Researcher: The target is a DUF1566 domain-containing protein from an unclassified Oceanobacter, with this sequence: MAALLSSVAVADSDNECLSLGDLTDNDDGTVTDADAGLMWSMCPLNMTWTDGDCVGEDEDEQGYLSWSLALNYASELVLGDYSDWRLPNINELRTLVERNCSSFAINDAVIWIDTDNYVVKYWSSTTYVSSPDTARVVDFQSGGEEAVSKGEYDYTAVARAVRDID

The starting design is a 77-residue minibinder: QLKKEKEIARQIEIRNLERQIELLEEYFETGDKRLVKRAGLSQFGNENGEIYFDMSREEIREDYELVKKYLKELEAQ

Computed backbone of the complex, before any changes:
Amino acid sequence: MAALLSSVAVADSDNECLSLGDLTDNDDGTVTDADAGLMWSMCPLNMTWTDGDCVGEDEDEQGYLSWSLALNYASELVLGDYSDWRLPNINELRTLVERNCSSFAINDAVIWIDTDNYVVKYWSSTTYVSSPDTARVVDFQSGGEEAVSKGEYDYTAVARAVRDID
Amino acid sequence: QLKKEKEIARQIEIRNLERQIELLEEYFETGDKRLVKRAGLSQFGNENGEIYFDMSREEIREDYELVKKYLKELEAQ
């Protein structure tokens, strides 16, 4: 038996996932989901991809945004020679949820999240239309969803950009 | 400026809702549930992220009608 299979499959690593998923790291700060026809920013909007790592300007800033800022910043992003980035809708964002991981509901070997600070709530562009002062959010610790206030001073989730790969 | 930021966000939301409606209308014509995944749903879903496989055509239409109503309200602001 190869030591790789036996020790890795049952290891007590911080966030071990049983399925590999079908996301492809493009080695340029983008990640492709070919089945969905989507490309994701590897880093949250407050960070910059640099040689395989996500780097923020200030280690104490965790990247929390209002919903309006999340929409604005995703639309302004230029990454991978693309400028058609946007904030994902709730259905697109939920495709990143992976429930076969040990500690977080996302395969963070491919899509970076701040597991050390438990910065796990991510904005979607989807308004909850029964309570339209709120928008839908995915919590990547639990894989659950909630409706969160769009208030201009409610800096309660972070964001990740998506684009269509055509 | 906060006022400019909110107006830009409102315009982005309007454009996103228009695109969502267009995709759902194409779904109703073609039956292609991948269009529902792409469109997103604003009211209905499940917590497992499998919404487009689990929802009936009638449930998708209910969400679509709510989205159209909300877009009209948003445009009137």

Where does it sit?

Modeller: Binder helix 1 lies against target W67, S68, L71 and N72, with salt bridges from binder K6 to target E152 and binder E13 to target K150. Helix 2 meets target N89, the following loop reaches target R94, V129 and S130, and helix 3 covers target T127, V129 and P132. Every structure and outcome here is a computed prediction, untested by experiment.

Researcher: The first step edits the binder's loop: Q to T at position 43, N to Q at 46, E to Y at 47 and N to Y at 48. What happens?

Modeller: The edits are predicted to be tolerated, without gain, so the starting design remains the baseline. Binder T43 loses the hydrogen bond that glutamine makes to target S130. The other new residues find no lasting partner, which may explain why adding aromatic rings achieves nothing.

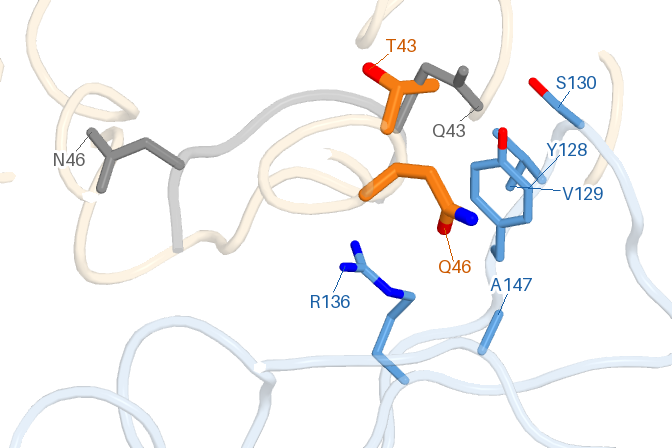
Q to T at position 43 and N to Q at 46 near target Y128, V129, S130 and R136, with old side chains gray, new ones orange and target residues blue. Dashes in these pictures mark polar contacts in a single prediction; only those that persist from model to model count as bonds in the text.

Researcher: What about K to F at position 37, Q to L at 43, E to P at 50 and E to D at 59?

Modeller: Predicted affinity is higher, and this becomes the baseline. In helix 2, binder K37 only grazes the surface, whereas F37 rests against target N91, E92 and T95. A flat ring can cover the carbon portions of such polar side chains. Binder P50 also meets target R94, while L43 and D59 make no stable contact. The ring plausibly contributes, but no edit is isolated.

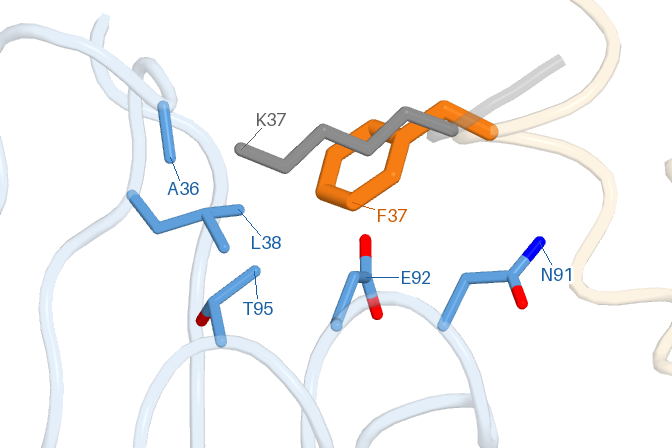
K to F at position 37, beside target N91, E92 and T95.

Researcher: And I to E at position 8, I to S at 51 and F to K at 53?

Modeller: That comes out ahead in the prediction, and all three carry forward. The contacts don't explain it well. In helix 1, binder E8 gives up isoleucine's packing against target N72 and sits near the like-charged target E76. The loop edits hardly engage the target, although binder A9 gains a backbone hydrogen bond to target N72.

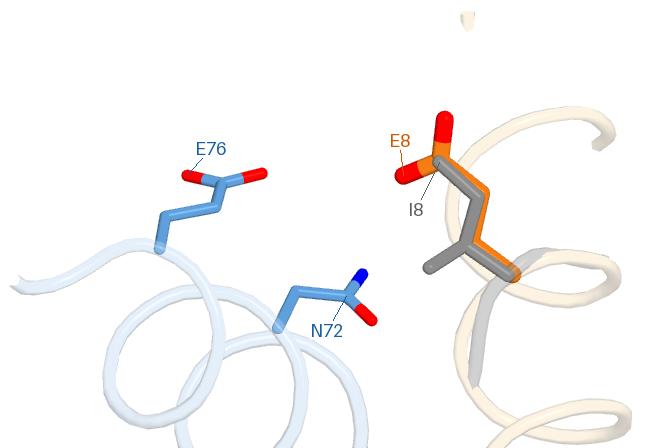
I to E at position 8, near target N72 and E76.

Researcher: Next is E to A at position 5, F to E at 37, L to A at 43 and G to K at 45.

Modeller: Predicted affinity is much lower, so the baseline stays. Binder E37 loses the ring's packing and its backbone hydrogen bond to target N91, and a carboxylate may be unwelcome near target E92. Binder A5 keeps its backbone bond to target N72, and the edited loop positions have little contact either way, making position 37 the likeliest cause.

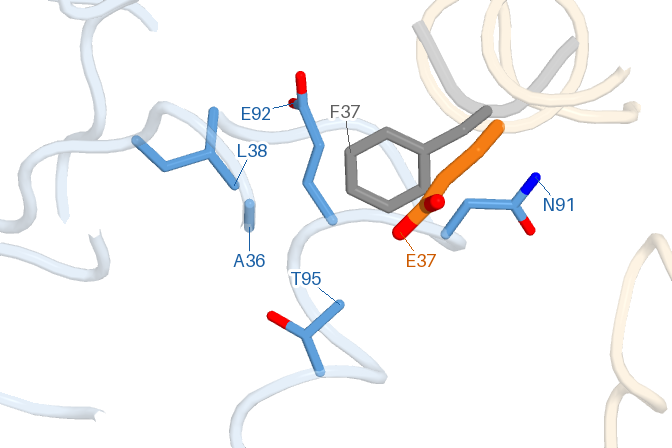
F to E at position 37, with target N91, E92 and T95.

Researcher: How about F to M at position 37, Y to Q at 52 and L to I at 66?

Modeller: It comes out behind in the prediction. Binder M37 reaches target A36 and E92 but loses the packing against target N91 and T95, suggesting that a flexible chain covers this patch less well than a ring. Binder Q52 gains a hydrogen bond to target N91, and binder I66 still meets target V129, yet the set is dropped.

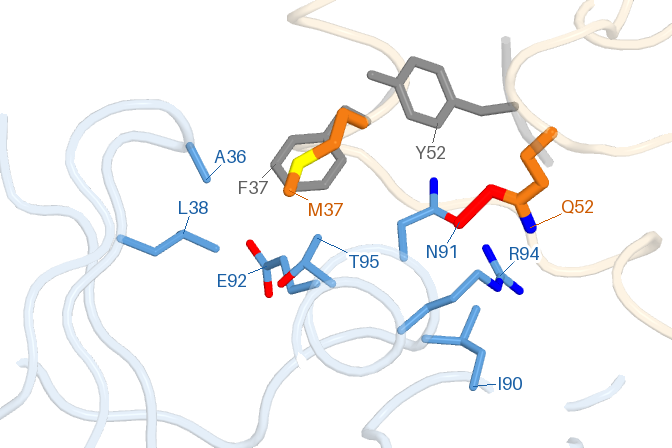
F to M at position 37 and Y to Q at 52, around target A36, N91, E92 and T95.

Researcher: What follows from A to E at position 9, A to G at 39 and F to A at 44?

Modeller: They are predicted to be very damaging. Binder E9 adds a hydrogen bond to target S68, but the salt bridge from binder K6 to target E152 disappears. In the loop, removing the F44 ring costs its contact with target Y128. Glycine may also loosen helix 2.

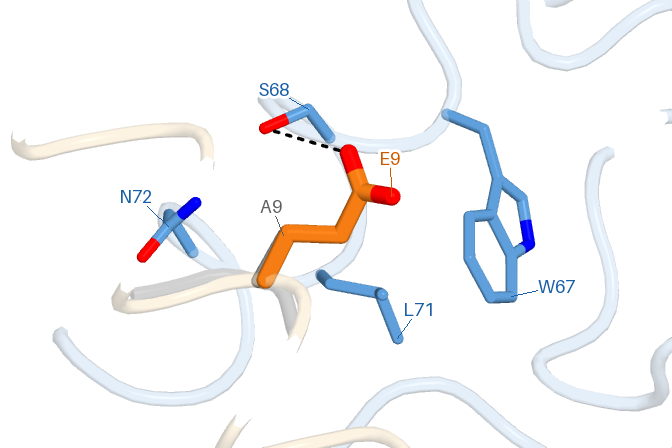
A to E at position 9, beside target W67, S68, L71 and N72.

Researcher: Then L to Y at position 2, Y to W at 52 and Y to V at 70?

Modeller: This step is predicted to be advantageous and becomes the baseline. Binder Y2, at the start of helix 1, hydrogen-bonds to target E152, and the broader W52 ring lies against target N91. In helix 3, V70 keeps the nonpolar contacts with target V129 and P132 while giving up target T127 and K150. The unedited binder S42 gains hydrogen bonds to target N91 and R136, so a better-seated loop may be part of the benefit.

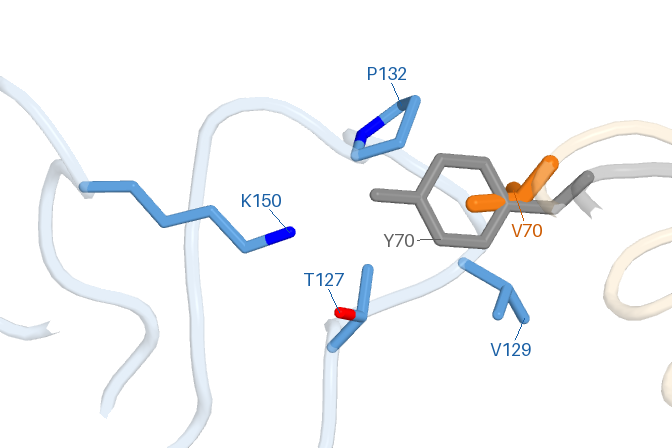
Y to V at position 70, with target T127, V129, P132 and K150.

Researcher: What of E to H at position 8, V to T at 36 and S to H at 42?

Modeller: The design falls far behind in the prediction. Binder H8 bonds to target N72, and binder T36 makes a backbone bond to target N91. However, binder H42 loses serine's side-chain hydrogen bonds, and F44 comes away from target Y128 and R136. Histidine may be too bulky for that loop arrangement.

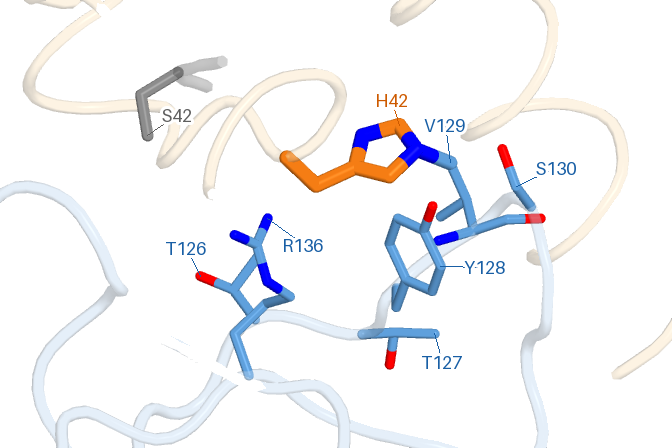
S to H at position 42 near target V129 and R136, with the old binder laid onto the new pose.

Researcher: Consider Y to L at position 2, E to I at 8, G to P at 45 and W to I at 52.

Modeller: Predicted affinity drops sharply. The new leucine and isoleucines all find packing, but binder position 2 loses its hydrogen bond to target E152, and position 45 its backbone bond to target E145. Proline lacks an amide hydrogen and restricts the backbone, so it could disrupt a loop shape that glycine allows.

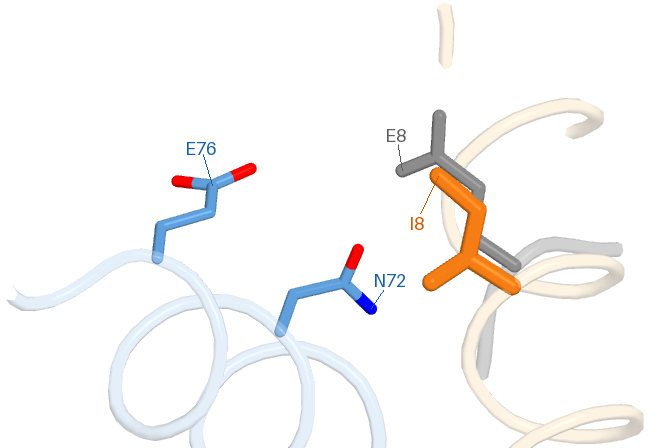
E to I at position 8, near target N72 and E76.

Researcher: And A to K at position 9, F to Y at 37 and F to K at 44?

Modeller: That combination is predicted to be severely damaging, and the binder shifts on the target. In the baseline, binder F44 nestles among target Y128, R136, E145, E146 and A147, and lysine holds none of these. Binder Y37 keeps its packing against target N91 but not E92 or T95. Both aromatic sites are disturbed, so their effects cannot be separated.

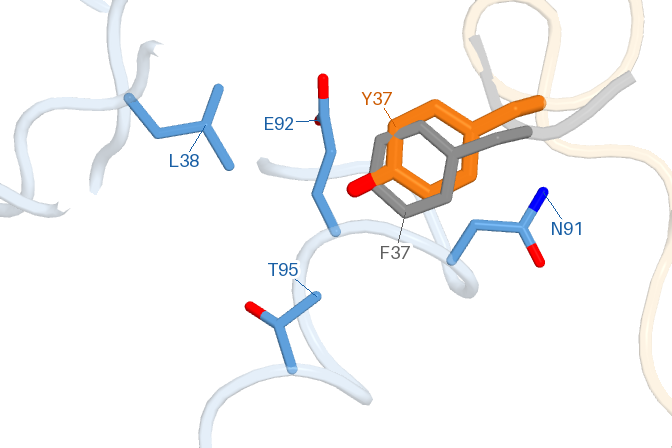
F to Y at position 37, beside target N91, E92 and T95.

Researcher: How do Y to I at position 2, F to T at 37 and S to R at 42 fare?

Modeller: They come out far behind in the prediction. Binder I2 trades a hydrogen bond for packing at target E152, and T37 seems too short to cover the ring's patch. Binder R42 loses serine's bonds to target N91 and R136, and binder F44 again separates from target Y128 and R136.

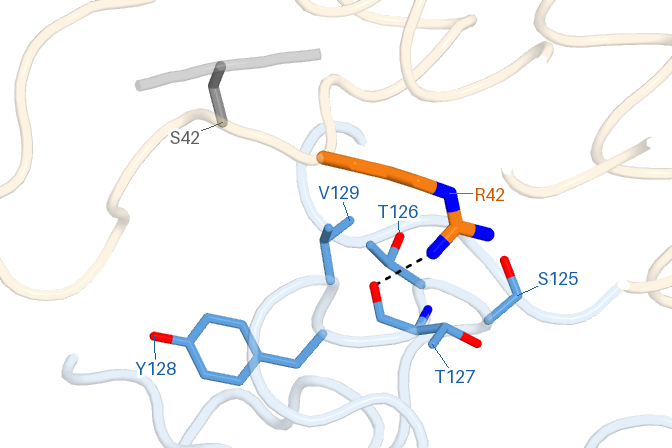
S to R at position 42 near target T126 and Y128, with the old binder superposed on the new pose.

Researcher: What about V to Q at position 36, L to F at 66 and V to M at 67?

Modeller: Predicted affinity is far lower. The edited residues, in helices 2 and 3, keep much the same contacts and offer no direct explanation. Elsewhere, binder K6 loses target E152 and binder A9 its bond to target N72, so the extra bulk may alter how the helices sit.

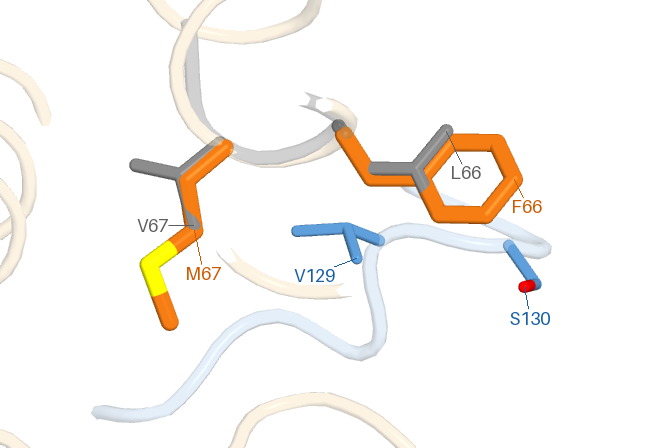
L to F at position 66 and V to M at 67, by target V129 and S130.

Researcher: Take E to M at position 13, F to L at 37 and G to A at 40.

Modeller: These are predicted to be highly damaging, and the binder cannot be placed reliably, so its new contacts are unknown. In the baseline, binder E13 in helix 1 lies against target W67, hydrogen-bonds to target T127 and pairs with target K150. Methionine cannot supply that charge, though losing the ring at 37 or the loop glycine could also matter.

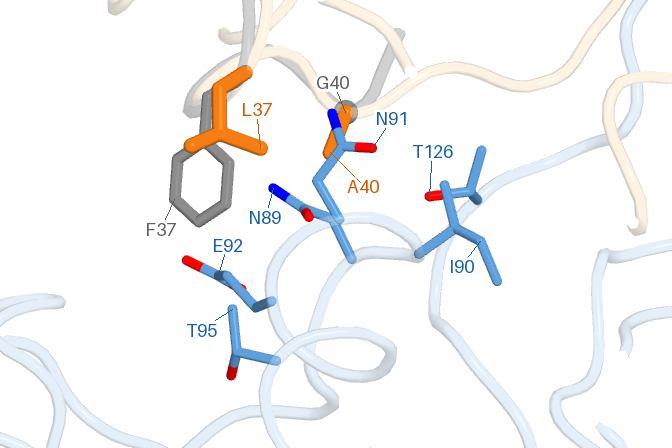
F to L at position 37 and G to A at 40 near target N89, N91 and T126, with the variant laid onto the earlier pose.

Researcher: And Y to M at position 2, I to V at 12, E to L at 13 and E to D at 47?

Modeller: The prediction puts this far behind, with a shifted pose. Binder L13 still meets target W67 but loses the polar links to target T127 and K150. Binder M2 and V12 stay in contact, while D47 loses the backbone bond to target R99. Nonpolar contact alone seems insufficient at position 13.

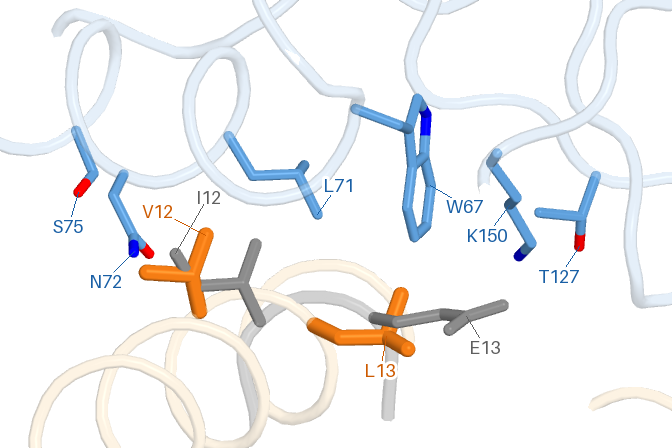
I to V at position 12 and E to L at 13, with target W67, L71, T127 and K150.

Researcher: What happens with E to R at position 5, K to R at 6 and N to D at 48?

Modeller: Predicted affinity is about unchanged, and the baseline stays. In helix 1, binder R5 gains a salt bridge to target E76, while binder R6 loses the one to target E152, so the two may offset each other. Binder position 48 remains off the interface.

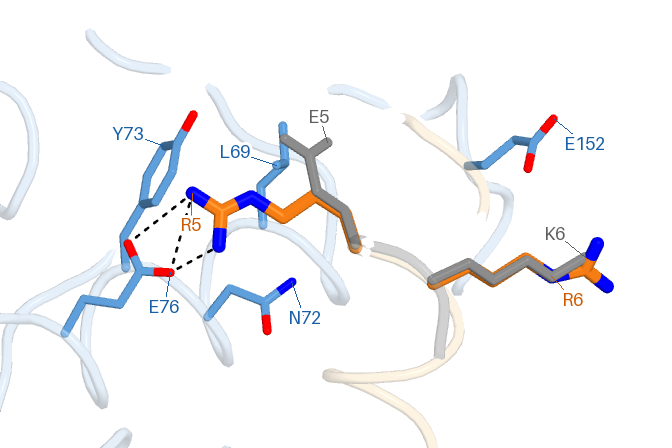
E to R at position 5 and K to R at 6, near target N72, E76 and E152.

Researcher: Within the loop, what about S to L at position 42, L to M at 43, N to Q at 46 and E to Y at 47?

Modeller: That is predicted to do heavy damage. Binder L42 meets target V129 but cannot make serine's side-chain hydrogen bonds. The loop's backbone bonds to target R136, R94 and R99 go too, and binder F44 leaves target E146 and A147. These contacts appear to depend on one another.

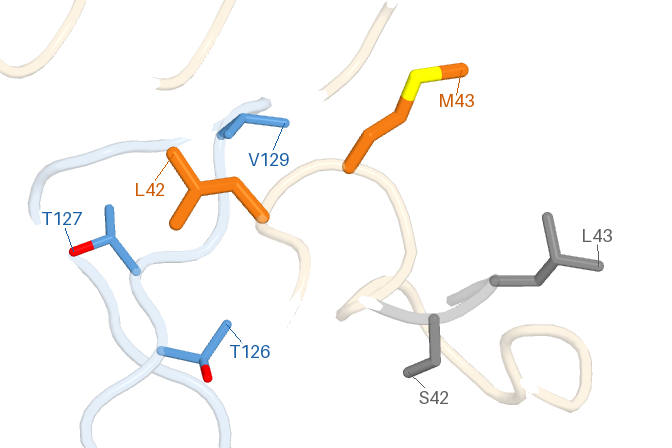
S to L at position 42 and L to M at 43 near target T126, T127 and V129, with the old binder overlaid on the new pose.

Researcher: And K to Q at position 6, E to K at 8 and E to D at 13?

Modeller: The step is predicted to be tolerated, but does not replace the baseline. The shorter binder D13 keeps target W67 and loses target T127 and K150. Binder Q6 exchanges its salt bridge for a hydrogen bond to target S68, and binder K8 pairs with target E76. Those new contacts, or the retained negative charge at 13, may cushion the losses.

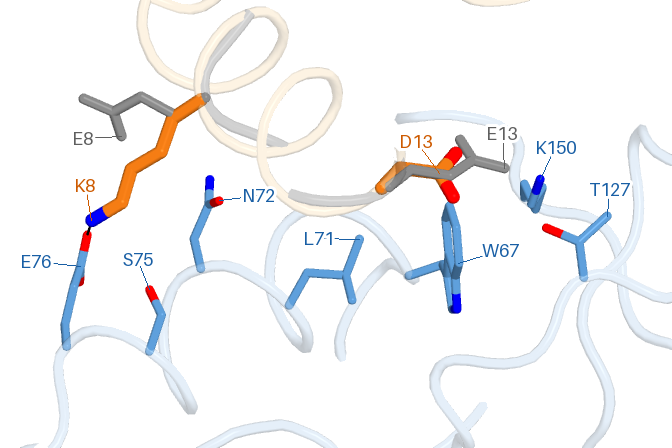
E to D at position 13 and E to K at 8, with target W67, E76, T127 and K150.

Researcher: How about A to I at position 9, E to Q at 13 and L to M at 66?

Modeller: Predicted affinity is much lower. Binder Q13 loses the same polar links as aspartate, and the charge as well. Binder I9 still touches target S68 but lacks the backbone bond to target N72, and other helix 1 contacts lapse, while binder M66 keeps target V129. Crowding at 9 and neutrality at 13 are both plausible causes.

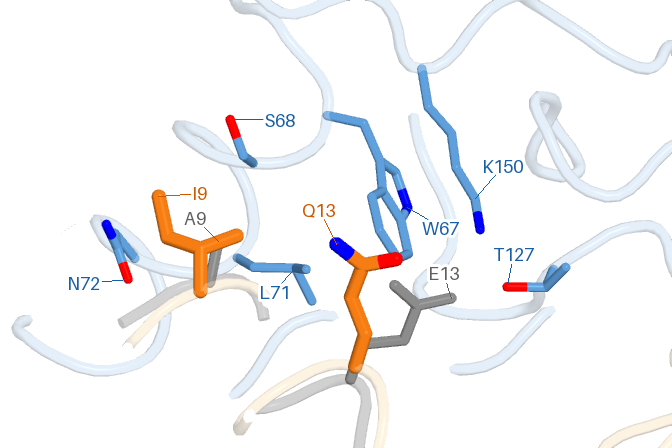
E to Q at position 13 and A to I at 9, beside target W67, S68, N72 and K150.

Researcher: Which design is best overall?

Modeller: The baseline from the seventh step, which comes out far ahead of the start in the prediction and has a confidently modelled interface. It carries the new residues Y2, E8, F37, L43, P50, S51, W52, K53, D59 and V70: QYKKEKEEARQIEIRNLERQIELLEEYFETGDKRLVFRAGLSLFGNENGPSWKDMSREDIREDYELVKKVLKELEAQ

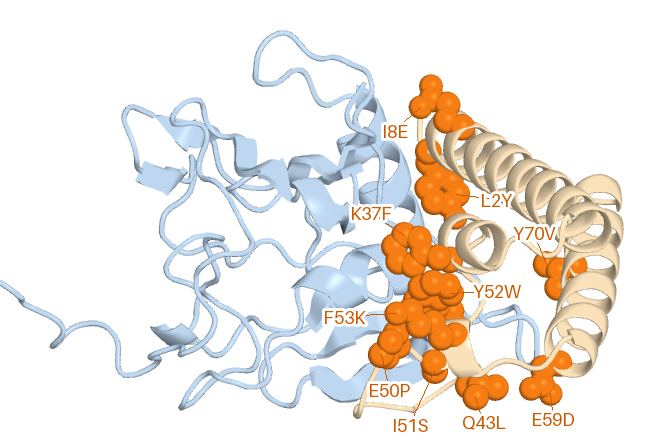
The final complex, with the target pale blue, the binder pale orange and side chains that differ from the start as orange spheres.

Researcher: So what does this target want from a binder?

Modeller: The edits come in groups, so each preference is an inference. The predictions favor phenylalanine at binder position 37, against target N91, E92 and T95, and at binder position 44, among target Y128, R136 and E145 to A147. They favor a small hydrogen-bonding serine at binder 42 and glycine at 45, in a loop whose backbone bonds to the target, with tryptophan at 52 against target N91.

In binder helix 1, they favor tyrosine at 2 for target E152, a small alanine at 9, and an acid at 13 facing target K150. In helix 3, leucine at 66 and valine at 70 suit target V129. Binder positions 5, 6 and 8 accept some polar substitutions, though a salt bridge to target E76 brings no net predicted gain. The predictions argue against bulk at 9 or 42, a neutral residue at 13, proline at 45, and replacing F37, F44 or L66.